# A nanobody against a Bacteroidales nucleotidyltransferase domain-containing protein

Target: MIADGIDLILRKAAPRKGRAILFGSRARGDARSDSDWDVLILLDKERITDADMDEISYPIRALGWQMDKMINPIMFTTKEWDAKSFTPFYKNVMEEGVAL

Starting nanobody: QVQLVESGGGLVQAGDSLRLSCAASGRSPHGNLQAWFRQAPGKEREFVAAIMHFKNNGYYADSVRGRFTISKDNAKNTVNLRMNSLKSEDTAIYYCAALEQIMQMIATNQGYHEYWGQGTQVTVSS

Computed backbone of the complex, before any changes:
Amino acid sequence: MIADGIDLILRKAAPRKGRAILFGSRARGDARSDSDWDVLILLDKERITDADMDEISYPIRALGWQMDKMINPIMFTTKEWDAKSFTPFYKNVMEEGVAL
Amino acid sequence: QVQLVESGGGLVQAGDSLRLSCAASGRSPHGNLQAWFRQAPGKEREFVAAIMHFKNNGYYADSVRGRFTISKDNAKNTVNLRMNSLKSEDTAIYYCAALEQIMQMIATNQGYHEYWGQGTQVTVSS
């Protein structure tokens, strides 16, 4: 299951410092069978590094390919994400998002 | 720009082995997810294998797991696919791909650059 695979990747790469939020049509419940899986990854650290991409974002995308699914991970630190709180995107994700 | 060039394709018999190689021309795509895909006649392109920049472990489609091995040679800037125990079902055009993630992201569309080779034919006769 996609959620279990993402959780496993996060627990290995960022134990206690990472969380994932499903958003978009899959979170709203109006997705088509071929709709993307849009996933927000929030890390409790100062900045995103190349190692984070290799340990989290790329493995999640590769997991999608293995499952014949389009998974789109978007990764921010919690601070970077909270700085977007004035945007419609932030408000939509925080209202409709589903914690994984 | 990055151009990817595949080599190593050919005609073989079932049970044989082949090694595909993918070399970058021009700028090397560092920090990327690199992969092999394949497309058989009349079918959609399908995932075969992928490898991460900093990790030596590969990801594989179920149909090739245990038979194919993806590896990366950072010194030569190549990504290789060793294909063992080939079956007629493995007949396809094999494409090398690289995904280079863009850190400036639009909220609903995770940006990345896709680079694709022109493909190399692998034909497995019974």

The site was mostly a helical stretch of the target, from D50 to Q66, with the strand P73 to F76 alongside. The binder's CDR1, CDR2 and framework gathered around the target's Y58 and W65, while CDR3 reached toward M53 and the strand. Numbering is sequential along each chain and follows no antibody scheme.

All structures and outcomes came from comparing computed models of the interface, and none was measured. Each variant made one swap in the baseline, the best design up to that point.

## Around the target's W65

Per the model, Y59→D probably impaired recognition of the target. The binder's CDR2 tyrosine had rested on the target's P59, A62 and Q66, and with aspartate no reliable pose emerged. A short, charged side chain is presumably a poor cover for this uncharged patch.

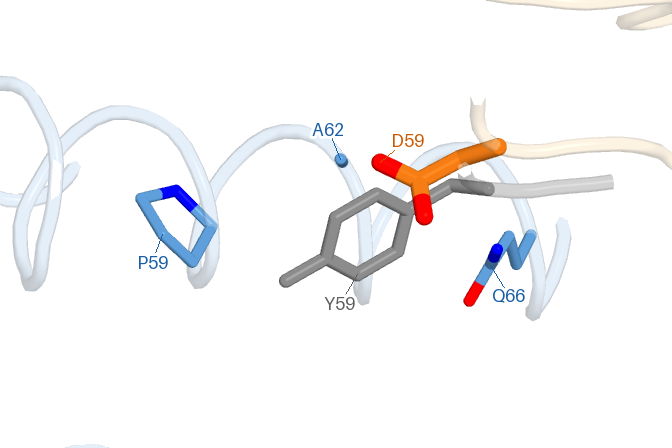
Y59→D beside the target's P59, A62 and Q66, with the old side chain gray, the new one orange and target residues blue. Throughout, dashed lines are the polar contacts of just the one model drawn; the description keeps to bonds found in a majority of the models.

The L99→W variant was expected to bind on par with the baseline. At the base of CDR3, both side chains lay against the target's R61 and W65. There seemed to be room for the indole but no reward for it, and leucine stayed.

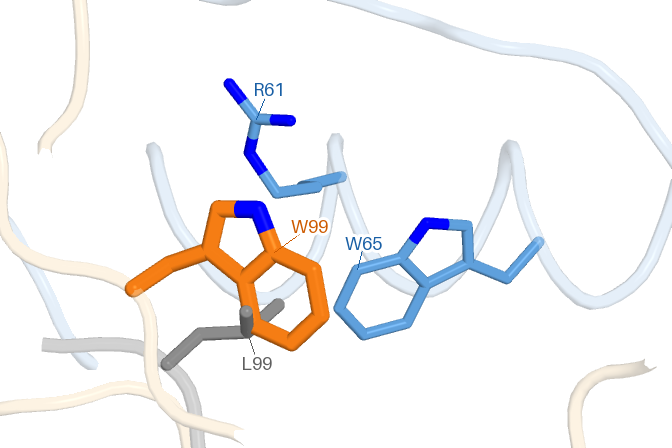
L99→W with the target's R61 and W65.

## CDR1 and its surroundings on the helix

The predicted effect of N32→R was stronger binding, and it became the baseline. Both CDR1 residues only grazed the target's Y58, so direct contacts explained little. Elsewhere, the binder's Q101 gained a backbone hydrogen bond to Y58, while its F54 left the target's D50 and its T108 left F89. The benefit may have come from a resettling of the loops.

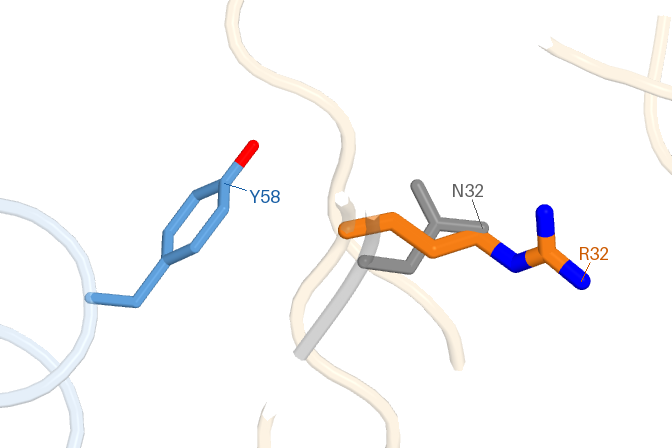
N32→R near the target's Y58.

With L33→I in place, the binder appeared to underperform the baseline in the model. This CDR1 leucine had nestled among the target's Y58, R61 and W65, and the isomer gave no dependable pose. Both are hydrophobic, which pointed to shape as the problem.

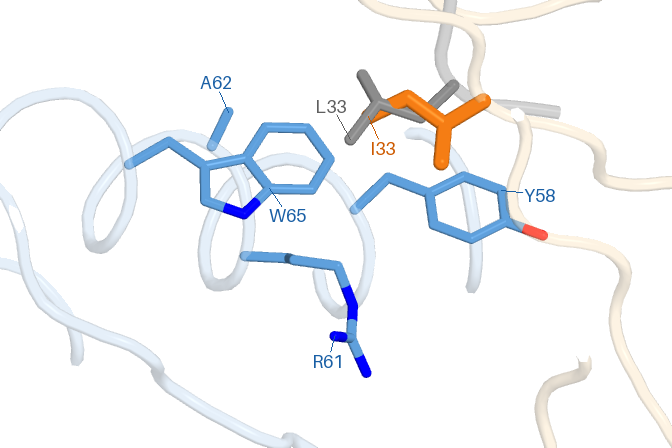
L33→I among the target's Y58, R61, A62 and W65.

Per the model, Y59→D on the R32 background probably impaired recognition severely. The tyrosine had covered the target's A62 and Q66, and the aspartate variant again could not be placed with confidence.

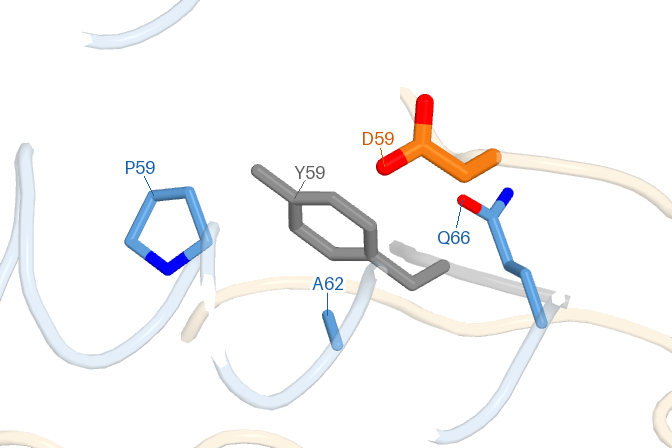
Y59→D with the target's P59, A62 and Q66.

The L99→P variant was predicted to bind far more weakly than the baseline. Leucine's contacts with the target's R61 and W65 gave way to an uncertain pose. Since tryptophan had been tolerated, the likely culprit was proline's short reach or its constraint on the CDR3 backbone.

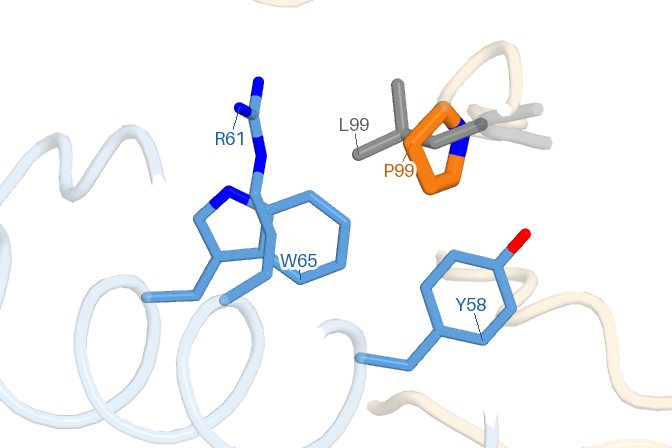
L99→P beside the target's Y58, R61 and W65.

## The flanks of the target's Y58

The computed effect of M52→L was stronger binding, and the swap was carried forward. Both CDR2 side chains sat on the target's Y58 and P59, and the binder's H30 actually lost a hydrogen bond to the target's D50. The contacts did not explain the gain, though the less flexible leucine may fit those two rings at a lower entropic cost.

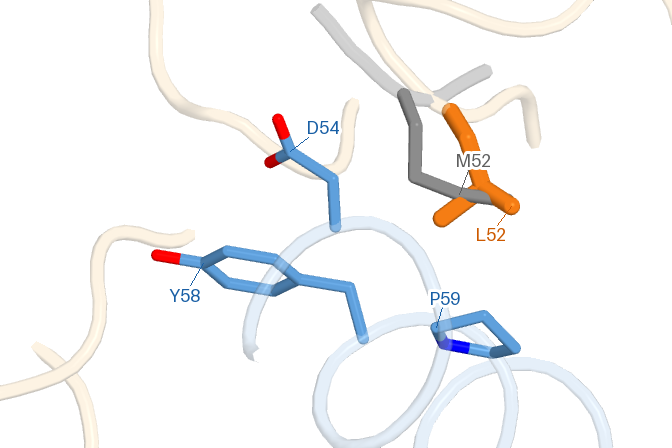
M52→L with the target's D54, Y58 and P59.

With L33→I added to this baseline, the modelled binder fell behind. Leucine had touched the target's Y58, R61, A62 and W65, and isoleucine kept all but R61. Branching next to the backbone may have filled the space less well.

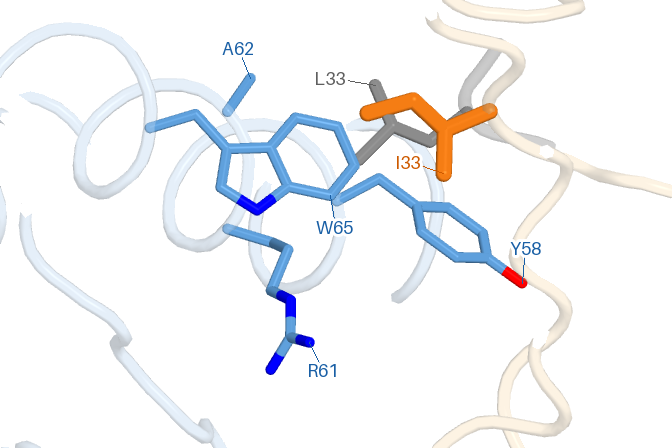
L33→I against the target's Y58, R61, A62 and W65.

Per the model, L52→P probably weakened recognition. Proline gave up the target's Y58 and P59 and merely brushed D54, while the binder's L33 slipped off A62. Hydrogen bonds gained between the binder's F54 backbone and the target's D54, and between the binder's Y112 and the target's P73 backbone, apparently did not repay the lost packing.

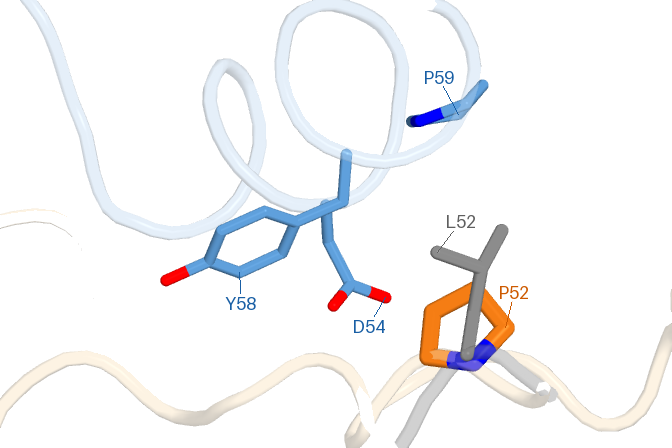
L52→P near the target's D54, Y58 and P59.

The L33→Y variant was expected to bind much more weakly than the baseline. No credible pose remained, suggesting that the space leucine filled among the target's Y58, R61, A62 and W65 could not take a rigid phenol ring.

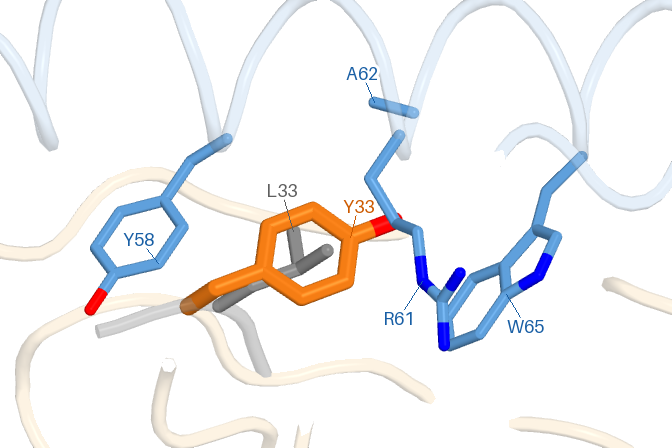
L33→Y among the target's Y58, R61, A62 and W65.

## CDR3 and the helical face

The predicted effect of Y112→V was stronger binding, making it the new baseline. The CDR3 tyrosine had hydrogen-bonded to the target's S57 and lain against Y58, R61 and P73, whereas valine scarcely reached R61. Lost contacts cannot explain an improvement, but removing the ring may have relieved crowding.

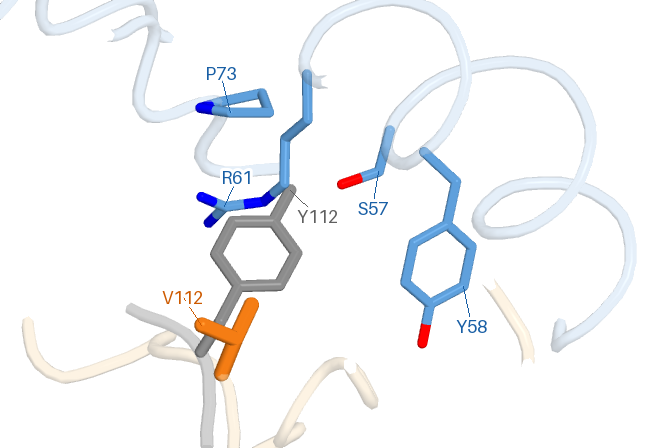
Y112→V with the target's S57, Y58, R61 and P73.

With L33→I on the V112 background, the binder again underperformed in the model. Here leucine touched the target's Y58 and W65, and isoleucine kept both and added R61. Isoleucine had now fared worse whether it lost or gained R61, so that contact was unlikely to be the reason.

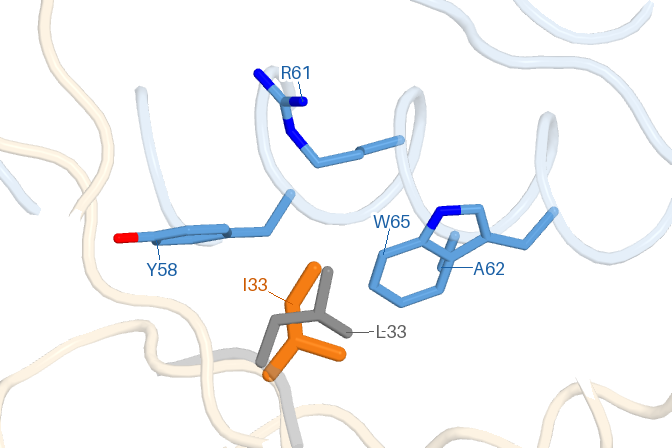
L33→I beside the target's Y58, R61, A62 and W65.

Per the model, I106→T probably left recognition intact, and it was not kept. This CDR3 isoleucine had no consistent partner, and threonine only skimmed the target's F76 and K84. Polarity seemed to matter little so far out on the rim.

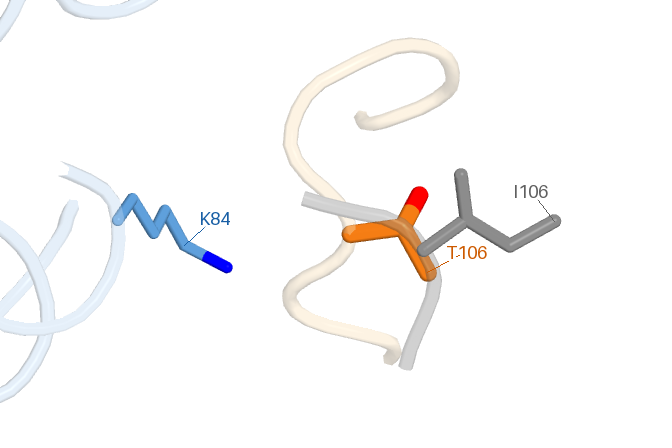
I106→T near the target's K84.

The L52→M variant, a reversion, was predicted to bind more weakly than the baseline. Methionine retained the target's Y58 and P59 and extended to D54. However, the binder's R32 lost a salt bridge it had by then formed with D54, and the binder's Y59 lost the target's L63. The longer side chain may have disturbed its neighbours, and leucine had now been preferred in both directions.

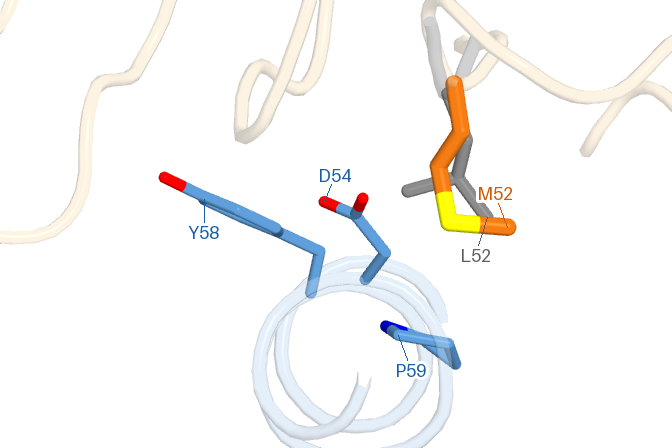
L52→M with the target's D54, Y58 and P59.

## The aromatic patch and its rim

The computed effect of L33→T was far weaker binding. Leucine's packing on the target's Y58 and W65 gave way to an unreliable pose. Threonine branches early, like isoleucine, and is also shorter and polar, which probably compounded the mismatch.

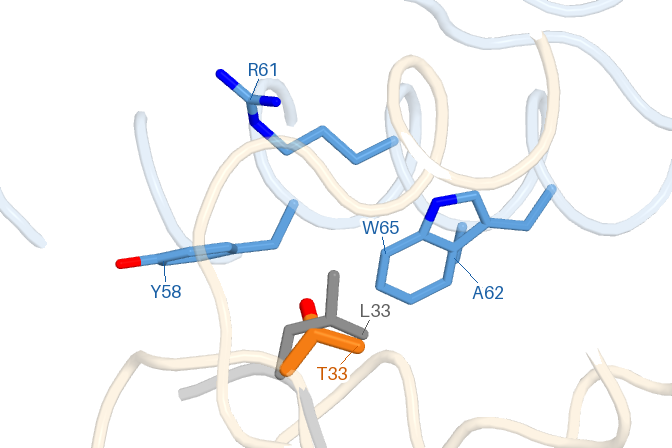
L33→T laid onto the baseline's pose, with the target's Y58, R61, A62 and W65.

With A35→E in place, the modelled binder fell far below the baseline and had no convincing pose. The CDR1 alanine's methyl had sat directly against the target's W65. Glutamate would presumably both crowd the indole and bury a charge beside it.

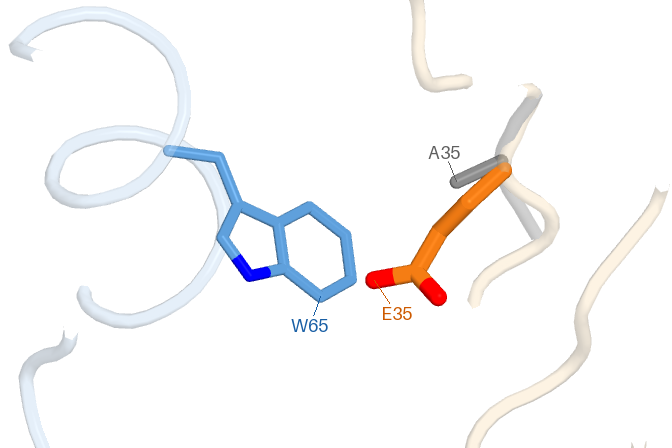
A35→E laid onto the baseline's pose, with the target's W65.

Per the model, A107→L probably left recognition unchanged, so alanine stayed. It had lightly touched the target's F76 from CDR3, and leucine found no lasting contact. The added hydrophobic surface apparently had nothing to cover.

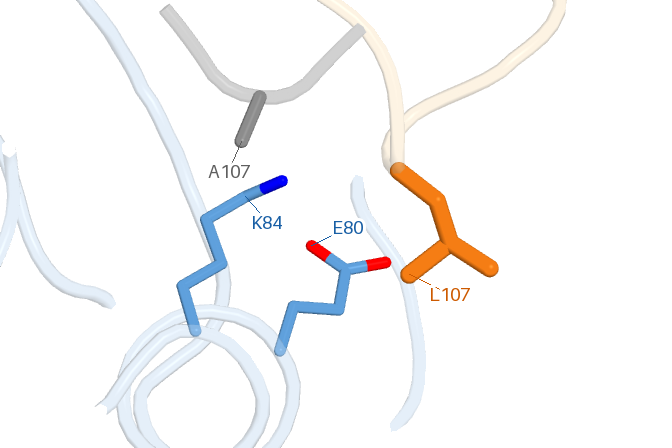
A107→L with the baseline laid onto the variant's pose, near the target's E80 and K84.

The L33→F variant was expected to bind far more weakly than the baseline. Like tyrosine, phenylalanine yielded no trustworthy pose where leucine had met the target's Y58 and W65. Since it lacks the hydroxyl, the ring itself was the likely obstacle.

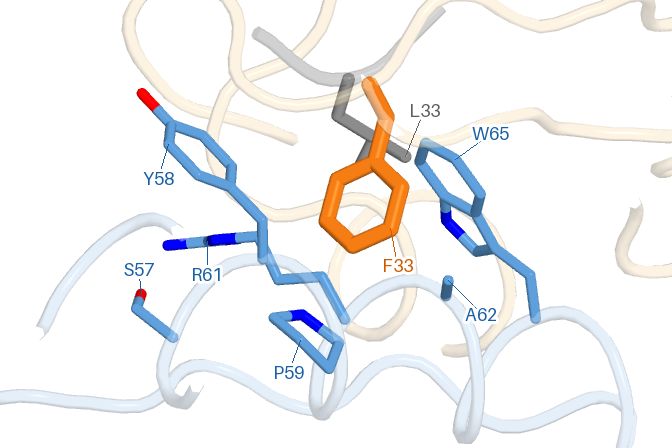
L33→F laid onto the baseline's pose, with the target's S57, Y58, P59, R61, A62 and W65.

The predicted effect of V112→Q was much weaker binding. Glutamine hydrogen-bonded to the target's R61, which valine had hardly touched, so the contacts gave no clear explanation. Both glutamine and tyrosine made hydrogen bonds yet trailed valine, suggesting that a compact nonpolar residue suited this position.

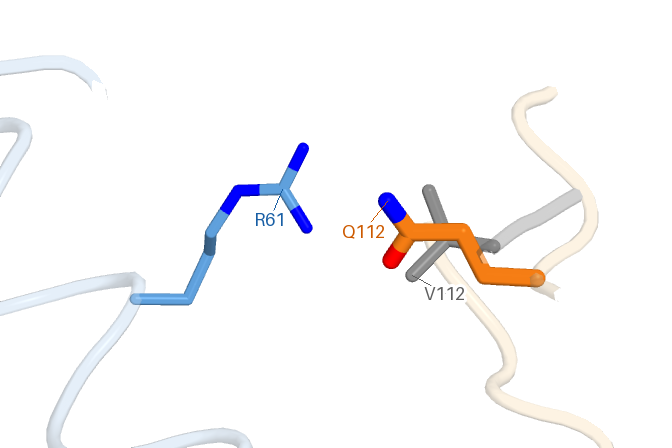
V112→Q beside the target's R61.

## What the target wants

The best design carried N32→R + M52→L + Y112→V. It was predicted to bind far better than the starting nanobody, with moderate confidence in the modelled interface.

Final nanobody: QVQLVESGGGLVQAGDSLRLSCAASGRSPHGRLQAWFRQAPGKEREFVAAILHFKNNGYYADSVRGRFTISKDNAKNTVNLRMNSLKSEDTAIYYCAALEQIMQMIATNQGVHEYWGQGTQVTVSS

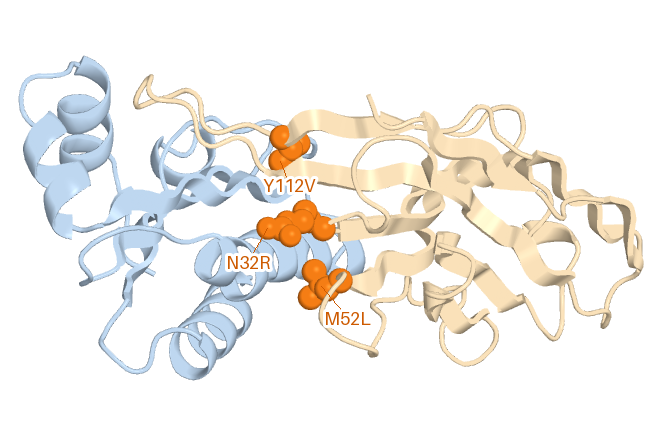
The final complex, with the target pale blue, the binder pale orange and the side chains that differ from the start as orange spheres.

The predictions favored close hydrophobic packing around the target's Y58 and W65. The binder's L33 touched both and outdid every replacement tried, whether β-branched or aromatic. W65 was further enclosed by the binder's A35, F37, F47, A50 and L99. Position 35 preferred alanine to glutamate, and position 99 accepted leucine or tryptophan but not proline. In CDR2, the models favored leucine at 52 against the target's Y58 and P59, and tyrosine at 59 against A62, L63 and Q66.

Around this core they favored arginine at binder position 32, which ended up paired with the target's D54, and a small nonpolar side chain at 112. The binder's Y60, Q101 and Q110 supplied hydrogen bonds but were never varied, and the swaps at 106 and 107 made little difference. The predictions argued against acidic residues at 35 or 59, proline at 52 or 99, and assuming that an extra contact means a better fit.